Biochemist: How does a nanobody hold a surface where acidic and basic side chains, comfortable in water, are mixed with hydrophobic ones? That is the problem at this site on uroporphyrin-III C-methyltransferase from Gammaproteobacteria.

The target is: MSSPRTIQCKRAYDEPGDTDGYRVLVDGVWPRGRRKEALKLDEWRKELAPSKKLRQWFKHDPKRWEEFRDRYHRELDKQQRAIDEMLKECNGRTLTLVFGAKETEYNNAEALKEYLQHH

The starting nanobody is: ELQLVESGGGLVQAGGSLTVSCAASGFTVGNVILHWSRQAPGKERELVATIYFADDTEYADTVKGRFTISRDNAKNTLYLQMNSLKPEDTAMYYCARILYSRGNKAYWGQGTQVTVSG

Here is the predicted structure of the unmutated complex.
Amino acid sequence: MSSPRTIQCKRAYDEPGDTDGYRVLVDGVWPRGRRKEALKLDEWRKELAPSKKLRQWFKHDPKRWEEFRDRYHRELDKQQRAIDEMLKECNGRTLTLVFGAKETEYNNAEALKEYLQHH
Amino acid sequence: ELQLVESGGGLVQAGGSLTVSCAASGFTVGNVILHWSRQAPGKERELVATIYFADDTEYADTVKGRFTISRDNAKNTLYLQMNSLKPEDTAMYYCARILYSRGNKAYWGQGTQVTVSG
Repeated sequence: MSSPRTIQCKRAYDEPGDTDGYRVLVDGVWPRGRRKEALKLDEWRKELAPSKKLRQWFKHDPKRWEEFRDRYHRELDKQQRAIDEMLKECNGRTLTLVFGAKETEYNNAEALKEYLQHH
Repeated sequence: ELQLVESGGGLVQAGGSLTVSCAASGFTVGNVILHWSRQAPGKERELVATIYFADDTEYADTVKGRFTISRDNAKNTLYLQMNSLKPEDTAMYYCARILYSRGNKAYWGQGTQVTVSG
């Protein structure tokens, strides 16, 4: 059994850090105004983003956070192969989930981090 | 394990066409940035073409309009279609993936030789 890996979330608009490890964009659309090379991404995994319908319903409303997490985690249950591939490539390094939202607490990357920590 | 295996090289006459392939395993070609590079005898390795997220592409000036980079997610394979080949295109061709998480180290295969005569 491998040790628990460090998983962190980082906005696409923050500078990449030397200790970010494996950097994966987990949004369904590219962050507005960022050039391709500026993000220093190892992967873009659009299949791990919440569905468009779910994202549009949620709109980062804190009152909807618990329902959003539940529904998004059910979507992620269908993405186990993609998650396994990402974690295998991460190979025990820090995993940095890159996201575009201005909201740093109630966002898809934080919900995905929670999913990965419990599964 | 990350593996990249190039194939499809060979001898071709100047003005001819050739497509080289790169079979990938251990990752999905559609989710990453991939490159073709080449190295001619006595020269440094040269970036030839890049395919970015959402299939945006860039080419070295020396191959623009003649070479096309593409990928097939179903076959997990990267391609370089080379048209209007010239003797100066003679080189060992490598597909590569650069991992920022490993200090920008490139992973690339053994290469496939393209030789353009005439």

Structural biologist: All structures and binding changes here are computed, not measured. Numbering is sequential along each chain and follows no antibody scheme. All three binding loops, CDR1 to CDR3, meet a target loop running from Lys40 to Arg45, with target helices nearby.

Biochemist: With the start as the working design, does tyrosine in place of Gly26 improve binding?

Structural biologist: No, predicted binding is on a par. This CDR1 glycine grazes the target's Glu89, and the much larger tyrosine only brushes Glu85, Lys88 and Glu89. Glycine stays.

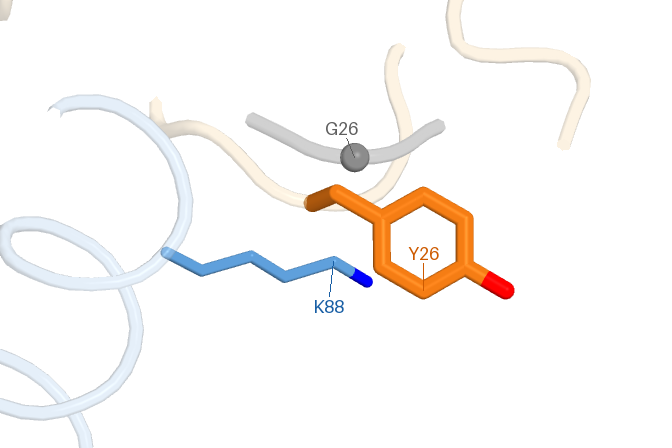
Tyrosine in place of Gly26 near target Lys88, with the old residue gray, the new one orange and the target blue. These views use one predicted model apiece and draw its polar contacts as dashes; the description keeps to bonds found in a majority of the models.

Biochemist: Is binding lower or higher with tryptophan in place of Ser101?

Structural biologist: Lower, by prediction. This CDR3 serine sits against the target's Gly21 and Tyr22 and hydrogen-bonds to Arg93, while its backbone bonds to Asp42. The mutant has no reliable pose, but a bulky ring may not fit there.

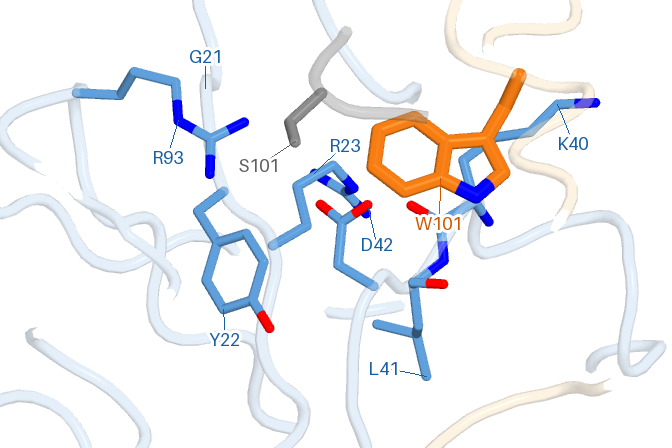
Tryptophan in place of Ser101, overlaid on the earlier pose near target Gly21, Tyr22, Asp42 and Arg93.

Biochemist: Does a mutant with tryptophan in place of Phe53 and serine in place of Arg102 lose or gain affinity?

Structural biologist: Neither, as modelled, so neither replacement is kept. Phe53, in CDR2, rests on the target's Trp30, Leu41, Glu43 and Trp44, while Arg102, in CDR3, lies near the target's like-charged Arg93. The new contacts are uncertain, and the replacements could be neutral or could offset each other.

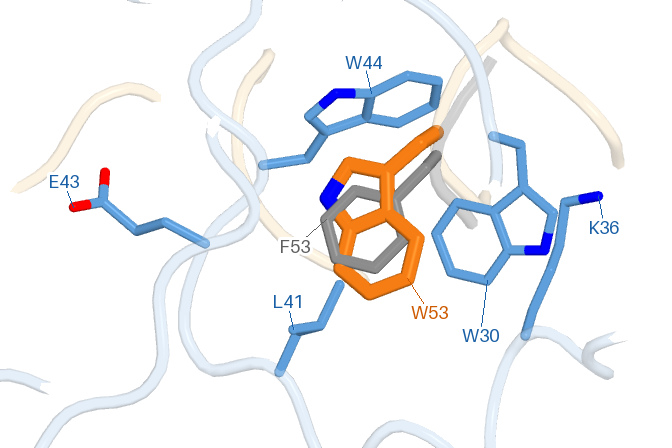
Tryptophan in place of Phe53, near target Trp30, Leu41 and Trp44.

Biochemist: Does leucine in place of Phe53 weaken or strengthen the grip?

Structural biologist: The predicted grip is essentially unchanged. Leucine loses the target's Glu43 but still meets Trp30, Leu41 and Trp44, suggesting that these hydrophobic contacts do not require a ring. Phenylalanine stays.

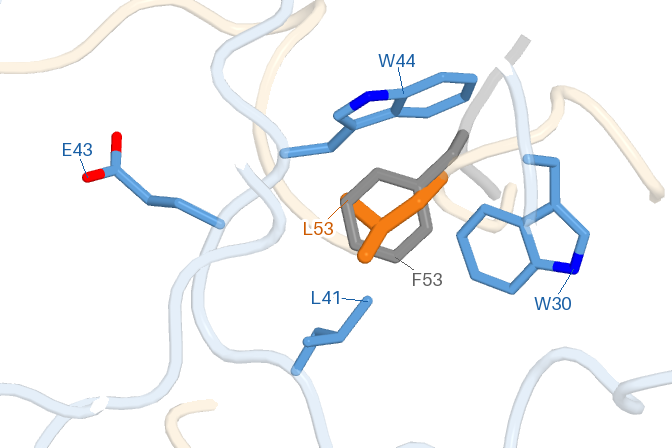
Leucine in place of Phe53, near target Trp30, Leu41, Glu43 and Trp44.

Biochemist: Would glycine in place of Tyr100 hurt the grip?

Structural biologist: Yes, it is expected to weaken binding. This CDR3 tyrosine lies against the target's Lys40 and Leu41, with a backbone hydrogen bond to Asp42. The mutant cannot be placed confidently, but glycine probably sacrifices packing and loosens the loop.

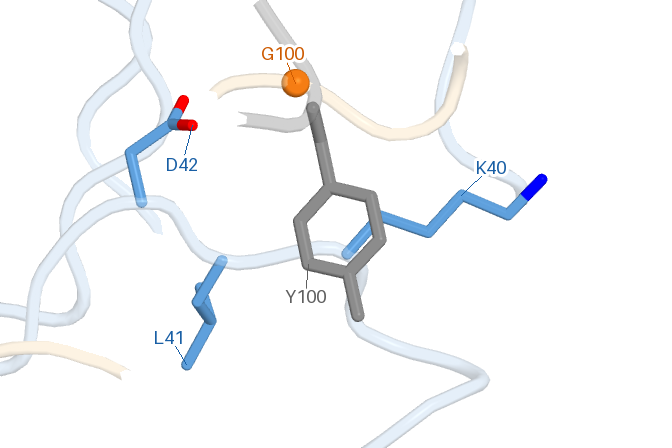
Glycine in place of Tyr100, near target Lys40, Leu41 and Asp42.

Biochemist: Is lysine in place of Ser101 predicted to strengthen or weaken binding?

Structural biologist: It is predicted to weaken it. Where lysine settles is unclear, but it brings length and positive charge to a spot where serine hydrogen-bonds to the target's Arg93. Crowding and repulsion are both plausible.

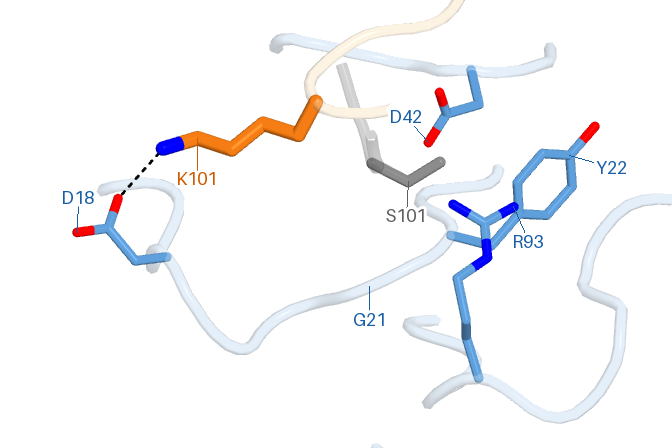
Lysine in place of Ser101, near target Tyr22, Asp42 and Arg93.

Biochemist: Does binding improve with aspartate in place of Asn31 and tyrosine in place of Val32?

Structural biologist: No, computed binding declines. In CDR1, Asn31 makes a backbone-to-backbone hydrogen bond with the target's Trp44, and Val32 skims the target's Asp42 and Glu43. Added negative charge or bulk might be unwelcome beside those acids, but the pose is uncertain and neither replacement can be singled out.

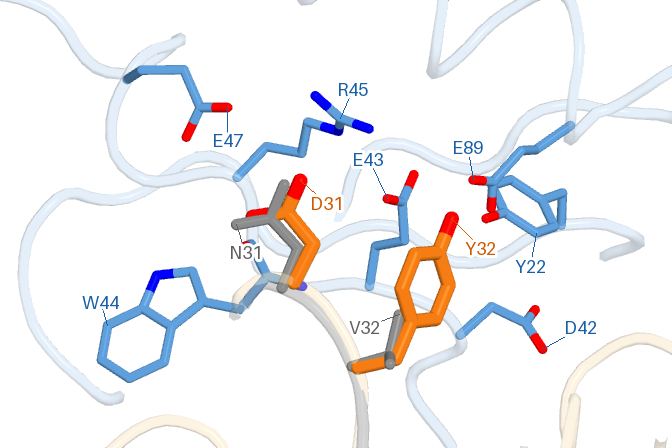
Aspartate in place of Asn31 and tyrosine in place of Val32, overlaid on the earlier pose near target Asp42, Glu43 and Trp44.

Biochemist: Is binding lower or higher with glutamine in place of Asn31 and leucine in place of Ser101?

Structural biologist: Lower in the prediction, with no dependable structure. Leucine cannot reproduce serine's hydrogen bond to the target's Arg93, though glutamine might also disturb the backbone pairing with the target's Trp44.

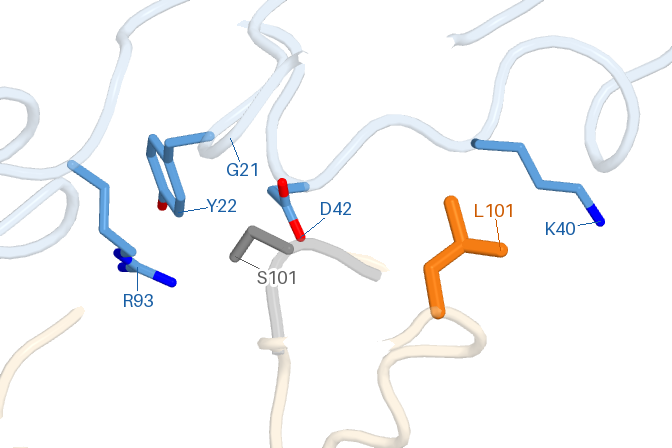
Leucine in place of Ser101, overlaid on the earlier pose near target Tyr22, Asp42 and Arg93.

Biochemist: Does the nanobody lose or gain affinity with arginine in place of Val32?

Structural biologist: It loses predicted affinity. Valine only lightly touches the target's Asp42 and Glu43, and a positive charge might seem to suit them, yet the mutant finds no convincing pose. Perhaps this position lacks room for a large side chain.

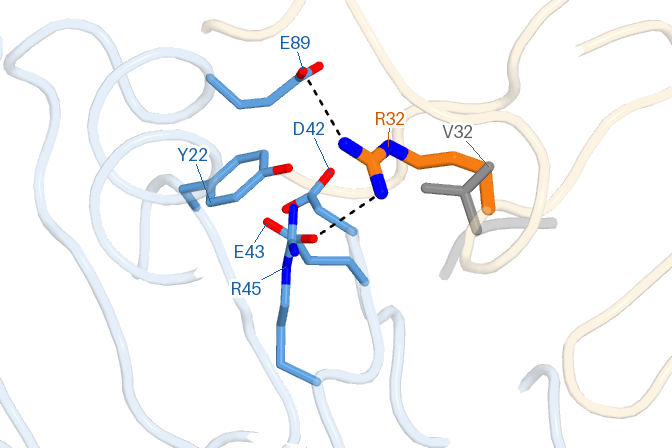
Arginine in place of Val32, near target Asp42, Glu43 and Arg45.

Biochemist: Does asparagine in place of Phe53 weaken or strengthen the grip?

Structural biologist: It weakens the modelled grip. The new contacts are unresolved, but a small polar amide is probably a poor substitute for phenylalanine against the target's Trp30, Leu41 and Trp44.

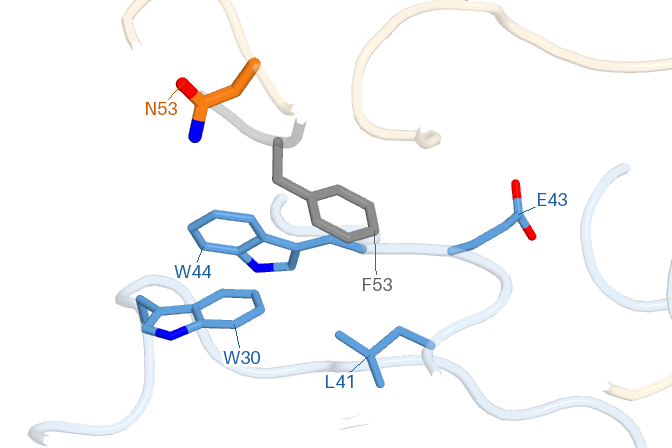
Asparagine in place of Phe53, overlaid on the earlier pose near target Trp30, Leu41 and Trp44.

Biochemist: Would leucine in place of Phe53, with lysine in place of Arg102, hurt the grip?

Structural biologist: No, binding is expected to hold steady. Leucine again meets the target's Trp30, Leu41 and Trp44, and the binder's Ala54 now touches that Trp30 too. Lysine has little contact with the target's Arg93. The start remains the working design.

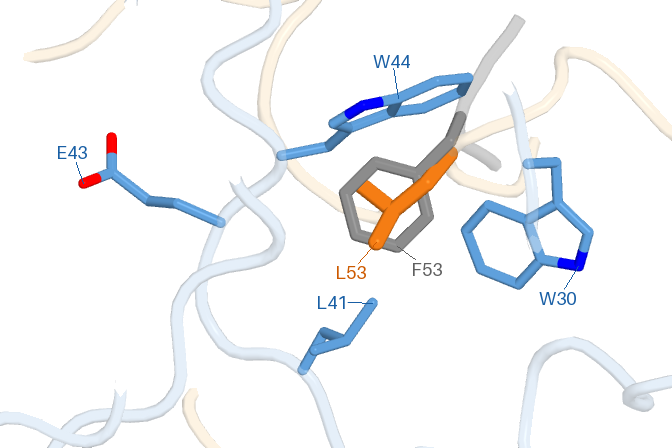
Leucine in place of Phe53, beside target Trp30, Leu41 and Trp44.

Biochemist: Is tryptophan in place of Asn31 predicted to strengthen or weaken binding?

Structural biologist: It is predicted to weaken it. The mutant's placement is uncertain, but so large a side chain may prevent the close approach needed for backbone pairing with the target's Trp44.

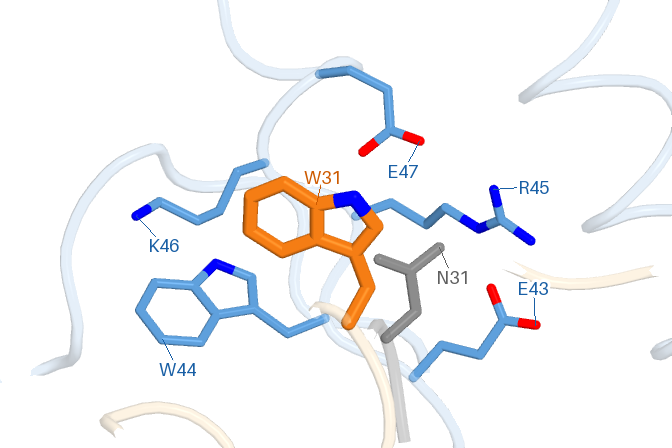
Tryptophan in place of Asn31, near target Glu43, Trp44 and Arg45.

Biochemist: Does arginine in place of Phe27 improve binding?

Structural biologist: Yes, predicted binding improves. This CDR1 phenylalanine hardly reaches the target's Glu89, whereas arginine forms salt bridges with target Glu43 and Glu89, apparently outweighing the like charge of nearby Arg45. The binder also gains hydrogen bonds from its Thr28 backbone to target Glu85 and from Asn31 to target Glu43, and its Glu58 meets target Lys36. This becomes the working design.

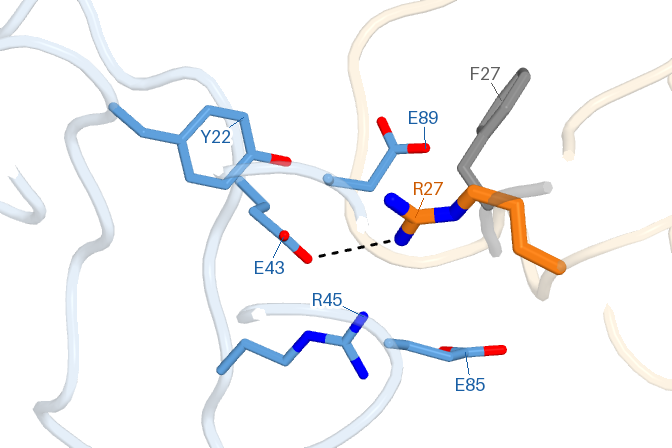
Arginine in place of Phe27, near target Glu43, Arg45, Glu85 and Glu89.

Biochemist: With Arg27 present, is binding lower or higher with glycine in place of Tyr100?

Structural biologist: Lower again, as computed. Glycine keeps the backbone bond to the target's Asp42 but gives up the packing against Lys40 and Leu41. The binder's Ser101 also loses its hydrogen bonds to target Asp42 and Arg93. New contacts from the binder's Arg97 and Leu99 to target Glu89 apparently do not compensate.

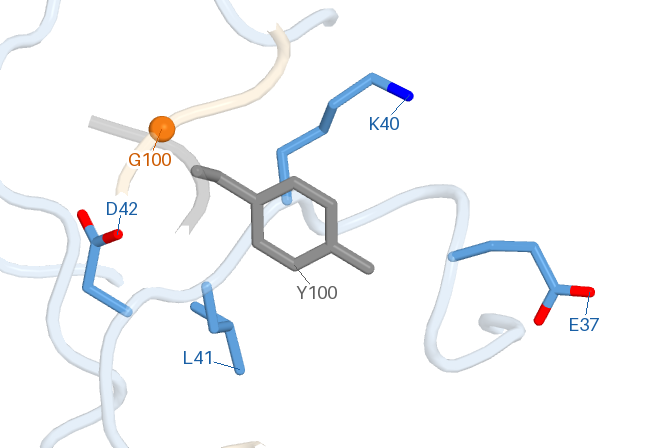
Glycine in place of Tyr100, near target Glu37, Lys40, Leu41 and Asp42.

Biochemist: Does the nanobody lose or gain affinity with isoleucine in place of Phe53?

Structural biologist: It loses a great deal of predicted affinity. No trustworthy structure shows why. Since its isomer leucine is tolerated in the starting design, shape may matter: isoleucine branches next to the backbone and might fit poorly against the target's Trp30, Leu41 and Trp44.

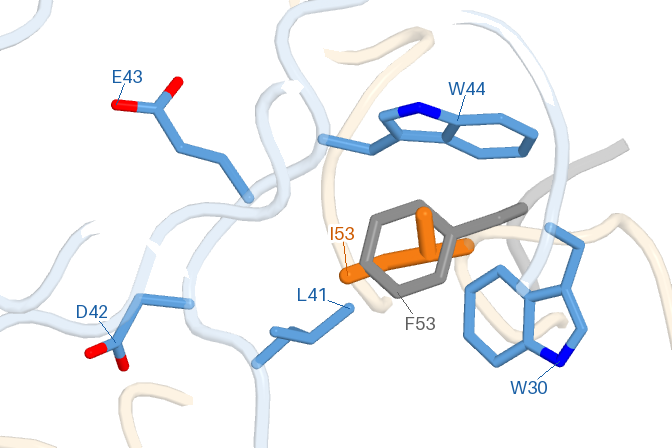
Isoleucine in place of Phe53, near target Trp30, Leu41 and Trp44.

Biochemist: Does tryptophan in place of Tyr52 weaken or strengthen the grip?

Structural biologist: It strengthens the modelled grip. This CDR2 tyrosine leans on the target's Lys36, while tryptophan covers both Lys36 and Glu37, its broader ring probably suiting their hydrocarbon stems. The binder's Thr28 also settles against target Glu85. Trp52 joins Arg27 in the working design.

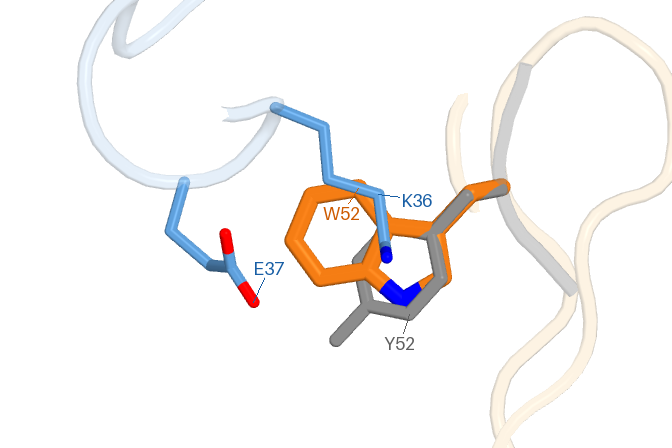
Tryptophan in place of Tyr52, near target Lys36 and Glu37.

Biochemist: Would serine in place of Asn31, with proline in place of Tyr100, hurt the grip?

Structural biologist: No, the pair is expected to improve it greatly. Serine keeps the bonds to the target's Glu43 and Trp44 and adds one to Arg45, and both it and the binder's Val32 now press against target Glu43. Proline, lacking an amide hydrogen, loses the backbone bond to target Asp42, but nestles against Lys40, Leu41 and Asp42 and may stiffen CDR3. The binder's Ser101 trades its contacts with target Tyr22 and Arg93 for a hydrogen bond to the Gly21 backbone. Both replacements are kept, though their contributions cannot be separated.

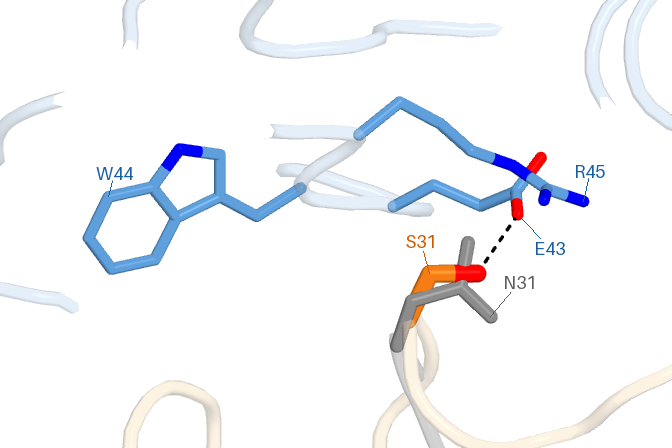
Serine in place of Asn31, near target Glu43, Trp44 and Arg45.

Biochemist: Is valine in place of Pro100 predicted to strengthen or weaken binding?

Structural biologist: It is predicted to weaken it. Valine still meets the target's Lys40 and Leu41 and restores the backbone bond to Asp42, but neither it nor the binder's Leu99 now packs against that aspartate. The binder's Ser101 switches from target Gly21 back to Arg93. Proline's fit and rigidity seem worth more than the recovered bond, so it stays.

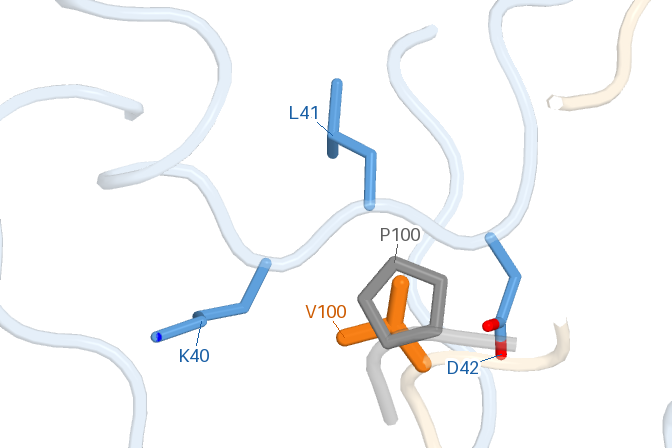
Valine in place of Pro100, near target Lys40, Leu41 and Asp42.

Biochemist: Which design ranks best overall?

Structural biologist: The one carrying Arg27, Ser31, Trp52 and Pro100, which has a confidently modelled interface and is predicted to bind far better than the start.

Its sequence is: ELQLVESGGGLVQAGGSLTVSCAASGRTVGSVILHWSRQAPGKERELVATIWFADDTEYADTVKGRFTISRDNAKNTLYLQMNSLKPEDTAMYYCARILPSRGNKAYWGQGTQVTVSG

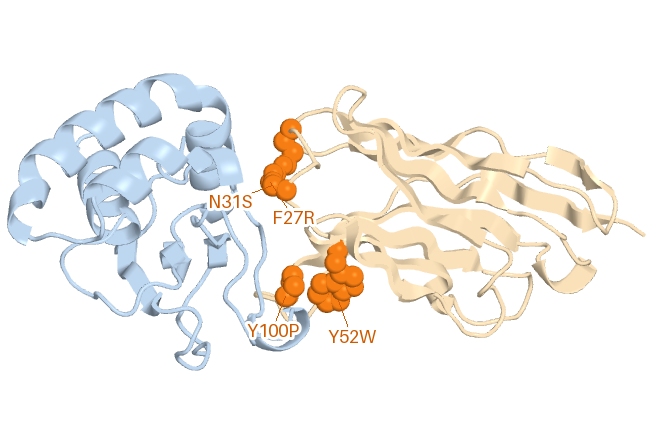
The whole final complex, with the target pale blue, the binder pale orange and the side chains that differ from the start as orange spheres.

Biochemist: What does this target want from a binder?

Structural biologist: In CDR1, the predictions favor arginine at 27, bridging target Glu43 and Glu89, and a small polar residue at 31 whose backbone pairs with target Trp44. In CDR2, they favor a broad aromatic at 52 over target Lys36 and Glu37, and phenylalanine or leucine at 53 on the hydrophobic patch. In CDR3, they favor proline at 100 and serine at 101 beside target Asp42. Salt bridges from the binder's Asp56 and Glu58 to target Lys36, and from its Arg97 to target Glu89, round out the interface, though no mutant tests them. The predictions argue against bulky side chains at binder positions 31, 32 and 101, glycine at 100, and asparagine or isoleucine at 53.